Engineer: The target is from a bacterial inducible ornithine decarboxylase: MSYQLCIKNNEDRYKGYTIRQLCQEMHDLYVSRNVKQLQKDLFRKATLPEYVLNPHDANIELVRNKVELVPLTDIVGRVAAEGALPYPPGVLCVVPGERWSPTAQKYFLALEEGINTLPGFAPEIQGVYLQKDPDGRTRAYGYVLTDY

The starting antibody Fv is: VH: DVQLQESGPSLVKPSQTLSLTCSVTGDDIRFMEWSWIRKFPGNRLEYMGFVRYDGDTGYNPSLKSRISITRDTSKNQYYLDLNSVTTEDTATYYCANLNDNYWGQGTLVTVSA VL: DIVLTQSPATLSVTPGNSVSLSCRASQSVRSLLHWYQQKSHESPRLLIKYAKTLESGIPSRFSGSGSGTDFTLSINSVETEDFGMYFCQQQVSRIWTFGGGTKLEIK

Where do they meet?

Analyst: Structures and outcomes here are computed predictions, not measurements. Numbering is sequential along each chain; antibody residues carry H: or L:, and target residues have no prefix. The site spans the T73–R78 stretch and the helix bearing P102, K106 and E112, bordered by R33, R99, R139 and Y148.

Engineer: Take H:R30M/H:N99Y. The arginine sits near like-charged R33, and the CDR-H3 asparagine rests on V76. Beneficial, detrimental or neutral?

Analyst: Neutral, as predicted. Methionine grazes R33 and tyrosine keeps the V76 contact. The start remains the working design.

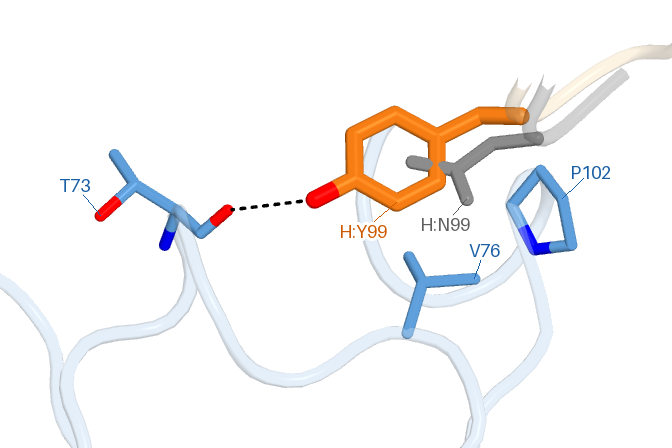
H:N99Y beside T73, V76 and P102, with the old side chain gray, the new orange and target residues blue. The close-ups each come from a single predicted structure, whose polar contacts are dashed; the text follows the consensus of the predictions, so the two can differ.

Engineer: H:N99D/L:L32V changes the residues against V76 and G77. Which binds more tightly, variant or working design?

Analyst: The working design is predicted to, by far. The variant cannot be placed reliably. A charge beside nonpolar V76 may be costly, as may shortening the leucine.

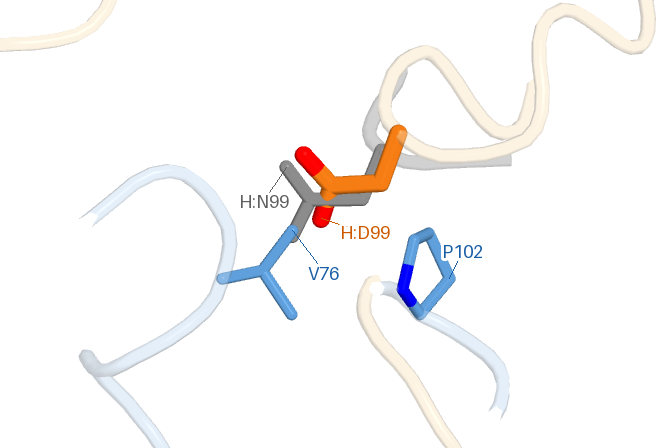
H:N99D near V76 and P102.

Engineer: Rank H:M32I/H:R52N. The methionine touches P102, Q105 and K106; the arginine touches T73 and salt-bridges D74.

Analyst: Predicted binding looks equivalent. Isoleucine keeps only K106 and asparagine only T73, suggesting the other contacts are dispensable here.

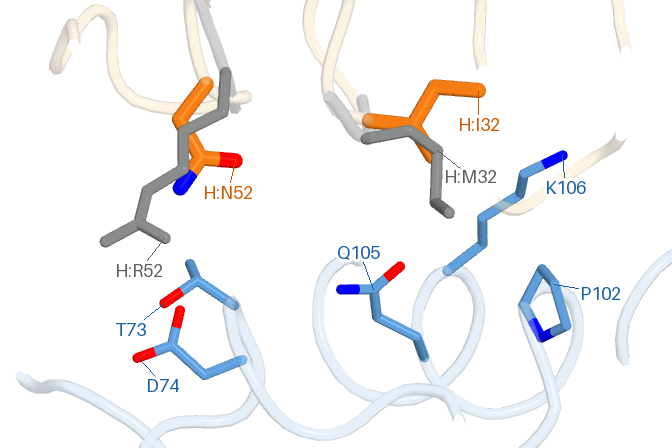
H:M32I/H:R52N with T73, D74, P102, Q105 and K106.

Engineer: H:M32Y/L:I95P swaps that same methionine and a CDR-L3 residue without steady target contact. Which label fits?

Analyst: Detrimental, in the prediction. Tyrosine touches only K106, H:F31 loses A110, and L:Q91 loses its hydrogen bond to the V76 backbone. Either the bulky ring or the rigid proline might disturb the loops.

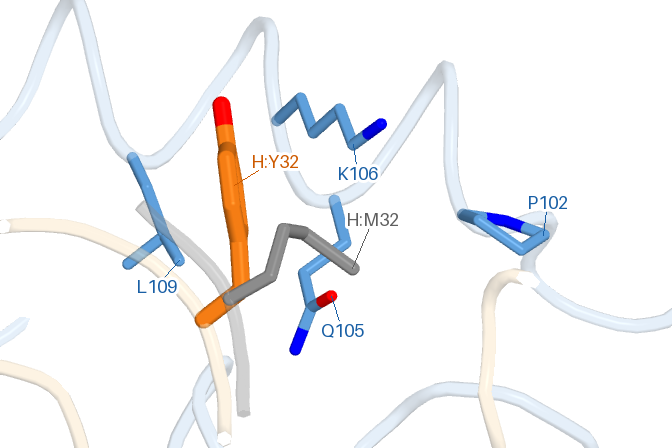
H:M32Y beside P102, Q105, K106 and L109.

Engineer: Compare L:R30K/L:Y50F. The arginine, near like-charged R78, touches D147 and Y148 and hydrogen-bonds to the Y148 backbone. The tyrosine lies against G77 and R99. Which design binds more tightly?

Analyst: Neither, by prediction. Lysine touches R78 and bonds to the T146 backbone, while phenylalanine keeps G77 and R99 and adds V76. Nearby contacts reshuffle, but retaining the charge and the ring seems sufficient.

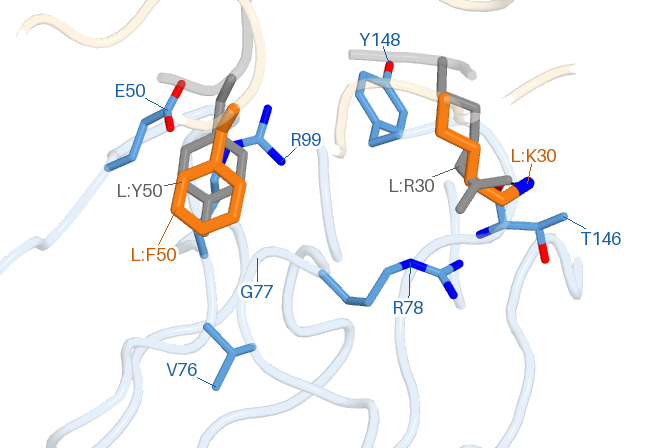
L:R30K/L:Y50F with V76, G77, R78, R99, T146 and Y148.

Engineer: How does L:R30Q/L:Y50R, at those same positions, rank?

Analyst: The working design is expected to bind far more strongly. The variant has no dependable pose. Arginine facing R99 could be repelled, though the glutamine may contribute.

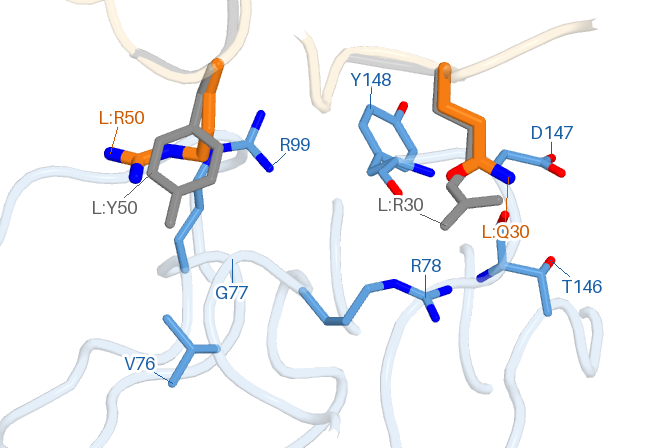
L:R30Q/L:Y50R laid onto the working design's pose, near G77, R78, R99 and Y148.

Engineer: Label H:W34L/H:N99Y. The tryptophan has no steady target contact; the asparagine touches V76.

Analyst: Predicted beneficial, and this becomes the working design. Tyrosine spans V76 and P102. H:R30 leaves R33, H:F31 loses A110, and the H:D27 salt bridge to K106 goes. Since the earlier tyrosine variant was neutral, the smaller leucine may help the ring settle, but neither swap appears alone.

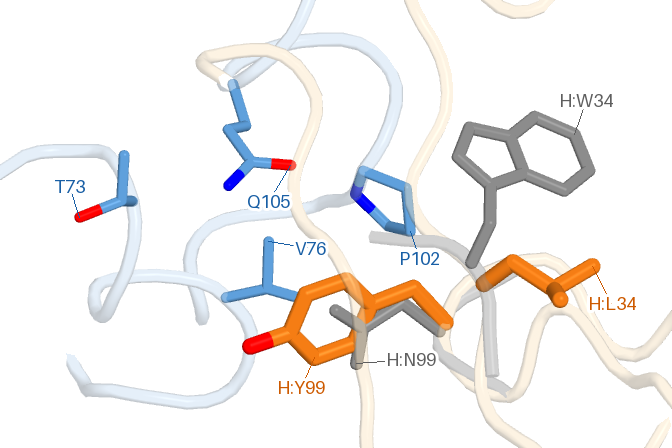
H:W34L/H:N99Y with T73, V76, P102 and Q105.

Engineer: H:Y99H/L:Y50Q replaces the ring on V76 and P102 and the one on G77 and R99. Which design holds more tightly?

Analyst: The working design, by a large predicted margin. The variant's placement is uncertain; plausibly these more polar side chains offer too little packing surface.

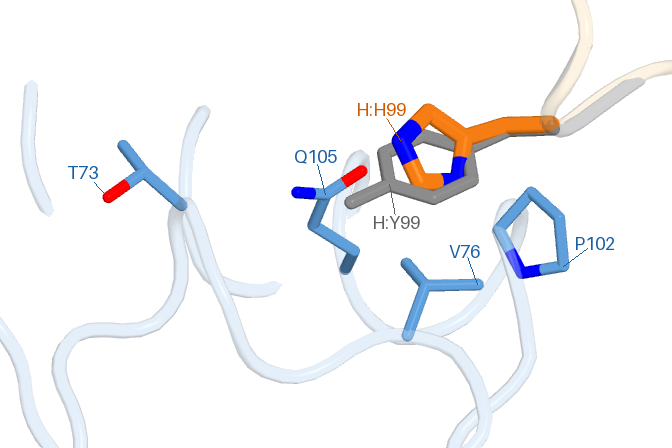
H:Y99H laid onto the working design's pose, near T73, V76 and P102.

Engineer: Rank L:R30T/L:Q91E. The old side chains bond to the backbones of Y148 and V76, respectively.

Analyst: Modelled binding is far stronger for the working design. The pose shifts, threonine only brushes T146–Y148, glutamate skims V76, and H:Y99 loses P102. Both backbone bonds disappear, perhaps because threonine is short and charged glutamate cannot donate a hydrogen bond.

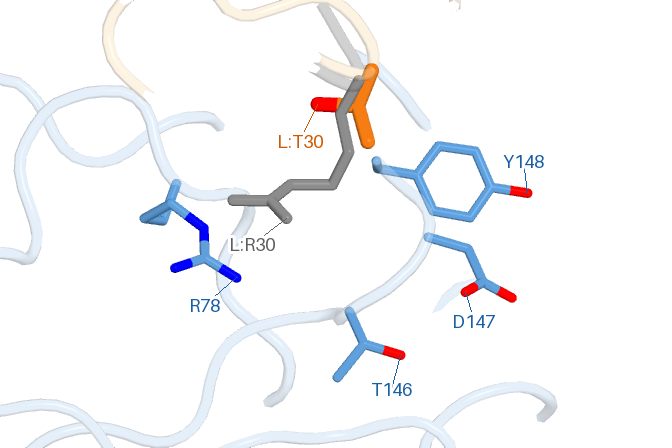
L:R30T beside R78, T146, D147 and Y148.

Engineer: What label suits H:F31D/L:R30S? The phenylalanine now rests on S32 and R33, the arginine on D147 and Y148.

Analyst: Detrimental, as computed. Aspartate hardly reaches R33 or K106. Serine keeps the Y148 backbone bond without the packing, and H:Y99 loses P102. Lost packing probably outweighs the contacts gained elsewhere.

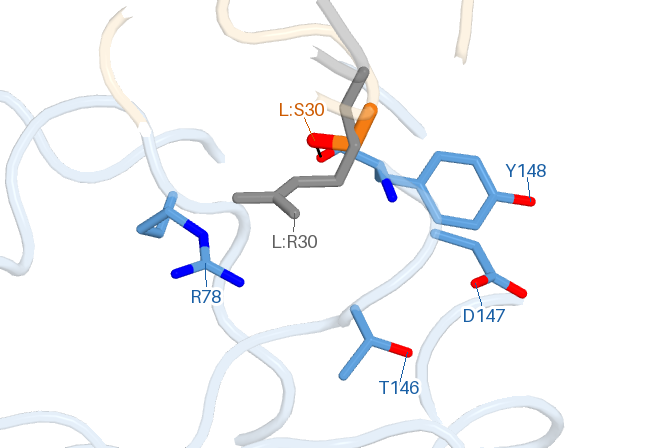
L:R30S beside R78, T146, D147 and Y148.

Engineer: Compare H:R52N/H:Y99F. The arginine bonds to T73 and D74; the tyrosine covers V76 and P102. Which design binds more tightly?

Analyst: The working design is predicted to. Asparagine only grazes T73, and phenylalanine keeps V76 alone. H:R52N was tolerated earlier, which casts suspicion on the missing hydroxyl, although the background differs.

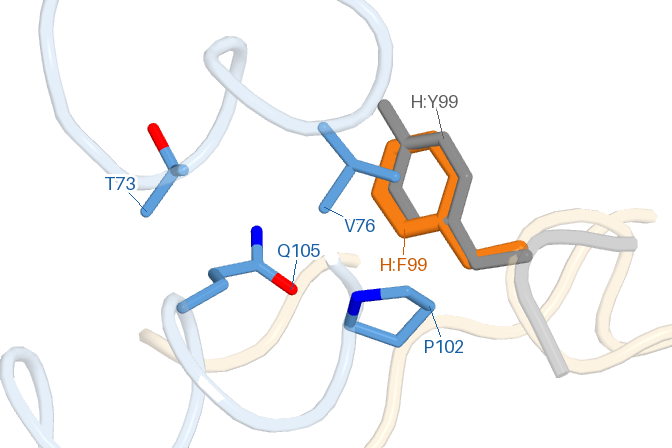
H:Y99F with T73, V76, P102 and Q105.

Engineer: Rank H:F31E/L:Y50D, replacing the ring on S32 and R33 and the one on G77 and R99.

Analyst: Predicted binding greatly favors the working design. The variant docks differently: glutamate pairs with K45 and bonds to T103, while aspartate pairs with R33 and bonds to S32. New salt bridges apparently cannot replace the original fit.

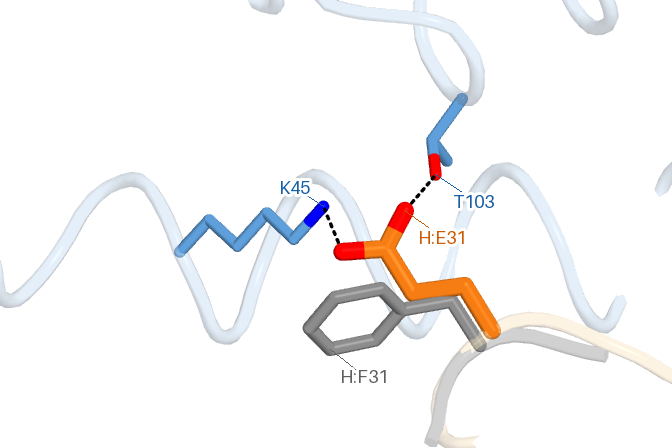
H:F31E near K45 and T103, with the old binder laid onto the new pose.

Engineer: Label H:I29F/L:S31G. The CDR-H1 isoleucine lacks steady target contact, and the CDR-L1 serine just brushes R99.

Analyst: Beneficial in the prediction, so both swaps join the working design. Phenylalanine makes no steady contact either, and glycine still brushes R99. H:D100 gains P102 and H:Y53 loses T73. These contacts don't explain the gain; loop shape might.

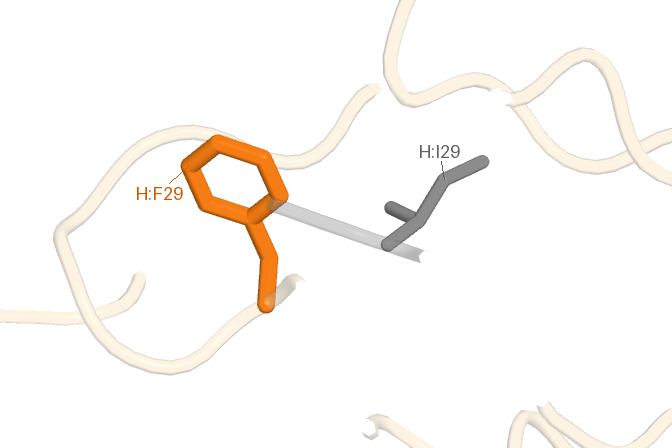
H:I29F, with no target residue close enough to draw.

Engineer: H:G58K/L:T53E changes CDR-H2 and CDR-L2 residues with no consistent target contact. Which design binds more tightly?

Analyst: Neither; the predictions look equivalent. Lysine finds no steady partner, while glutamate salt-bridges R99 and L:R94 pairs with D74. However, H:R52 and H:Y99 lose hydrogen bonds to T73, and H:Y53 its bond to E112, possibly cancelling the gains.

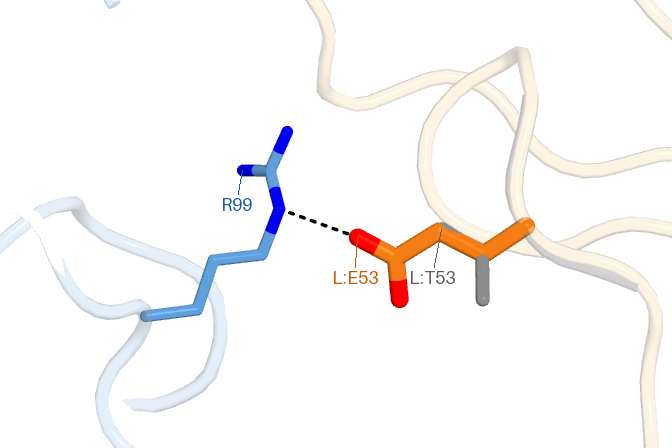
L:T53E beside R99.

Engineer: Which design comes out on top?

Analyst: The one carrying H:I29F/H:W34L/H:N99Y/L:S31G, predicted to bind far better than the start: VH: DVQLQESGPSLVKPSQTLSLTCSVTGDDFRFMELSWIRKFPGNRLEYMGFVRYDGDTGYNPSLKSRISITRDTSKNQYYLDLNSVTTEDTATYYCANLYDNYWGQGTLVTVSA VL: DIVLTQSPATLSVTPGNSVSLSCRASQSVRGLLHWYQQKSHESPRLLIKYAKTLESGIPSRFSGSGSGTDFTLSINSVETEDFGMYFCQQQVSRIWTFGGGTKLEIK

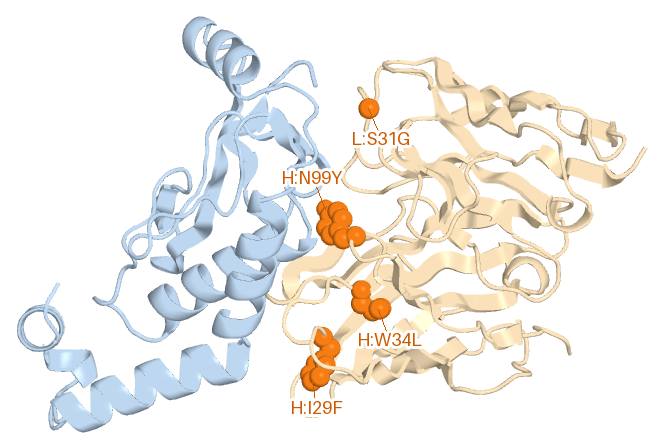
The final complex, with the target pale blue, the binder pale orange and changed side chains as orange spheres.

Engineer: What does this target want from a binder?

Analyst: The predictions favor aromatic packing: H:Y99 on V76 and P102, also bonding to the T73 backbone; H:F31 on R33, L109 and A110; and tyrosine or phenylalanine at L:50 against G77 and R99. They also favor backbone hydrogen bonds from L:Q91 and a long, basic residue at L:30.

Around these, the modelled interface pairs H:D54 with R139, H:D100 with K106 and H:Y53 with E112, all unvaried, and H:R52 with D74, which may be replaceable. Both improvements include a CDR-H1 swap without steady target contact, so supporting positions deserve attention.

The predictions disfavor variants that trade the rings for charged or smaller polar residues, shorten L:30, or put acids beside V76. Every variant pairs two swaps, so these single-position preferences remain inferences.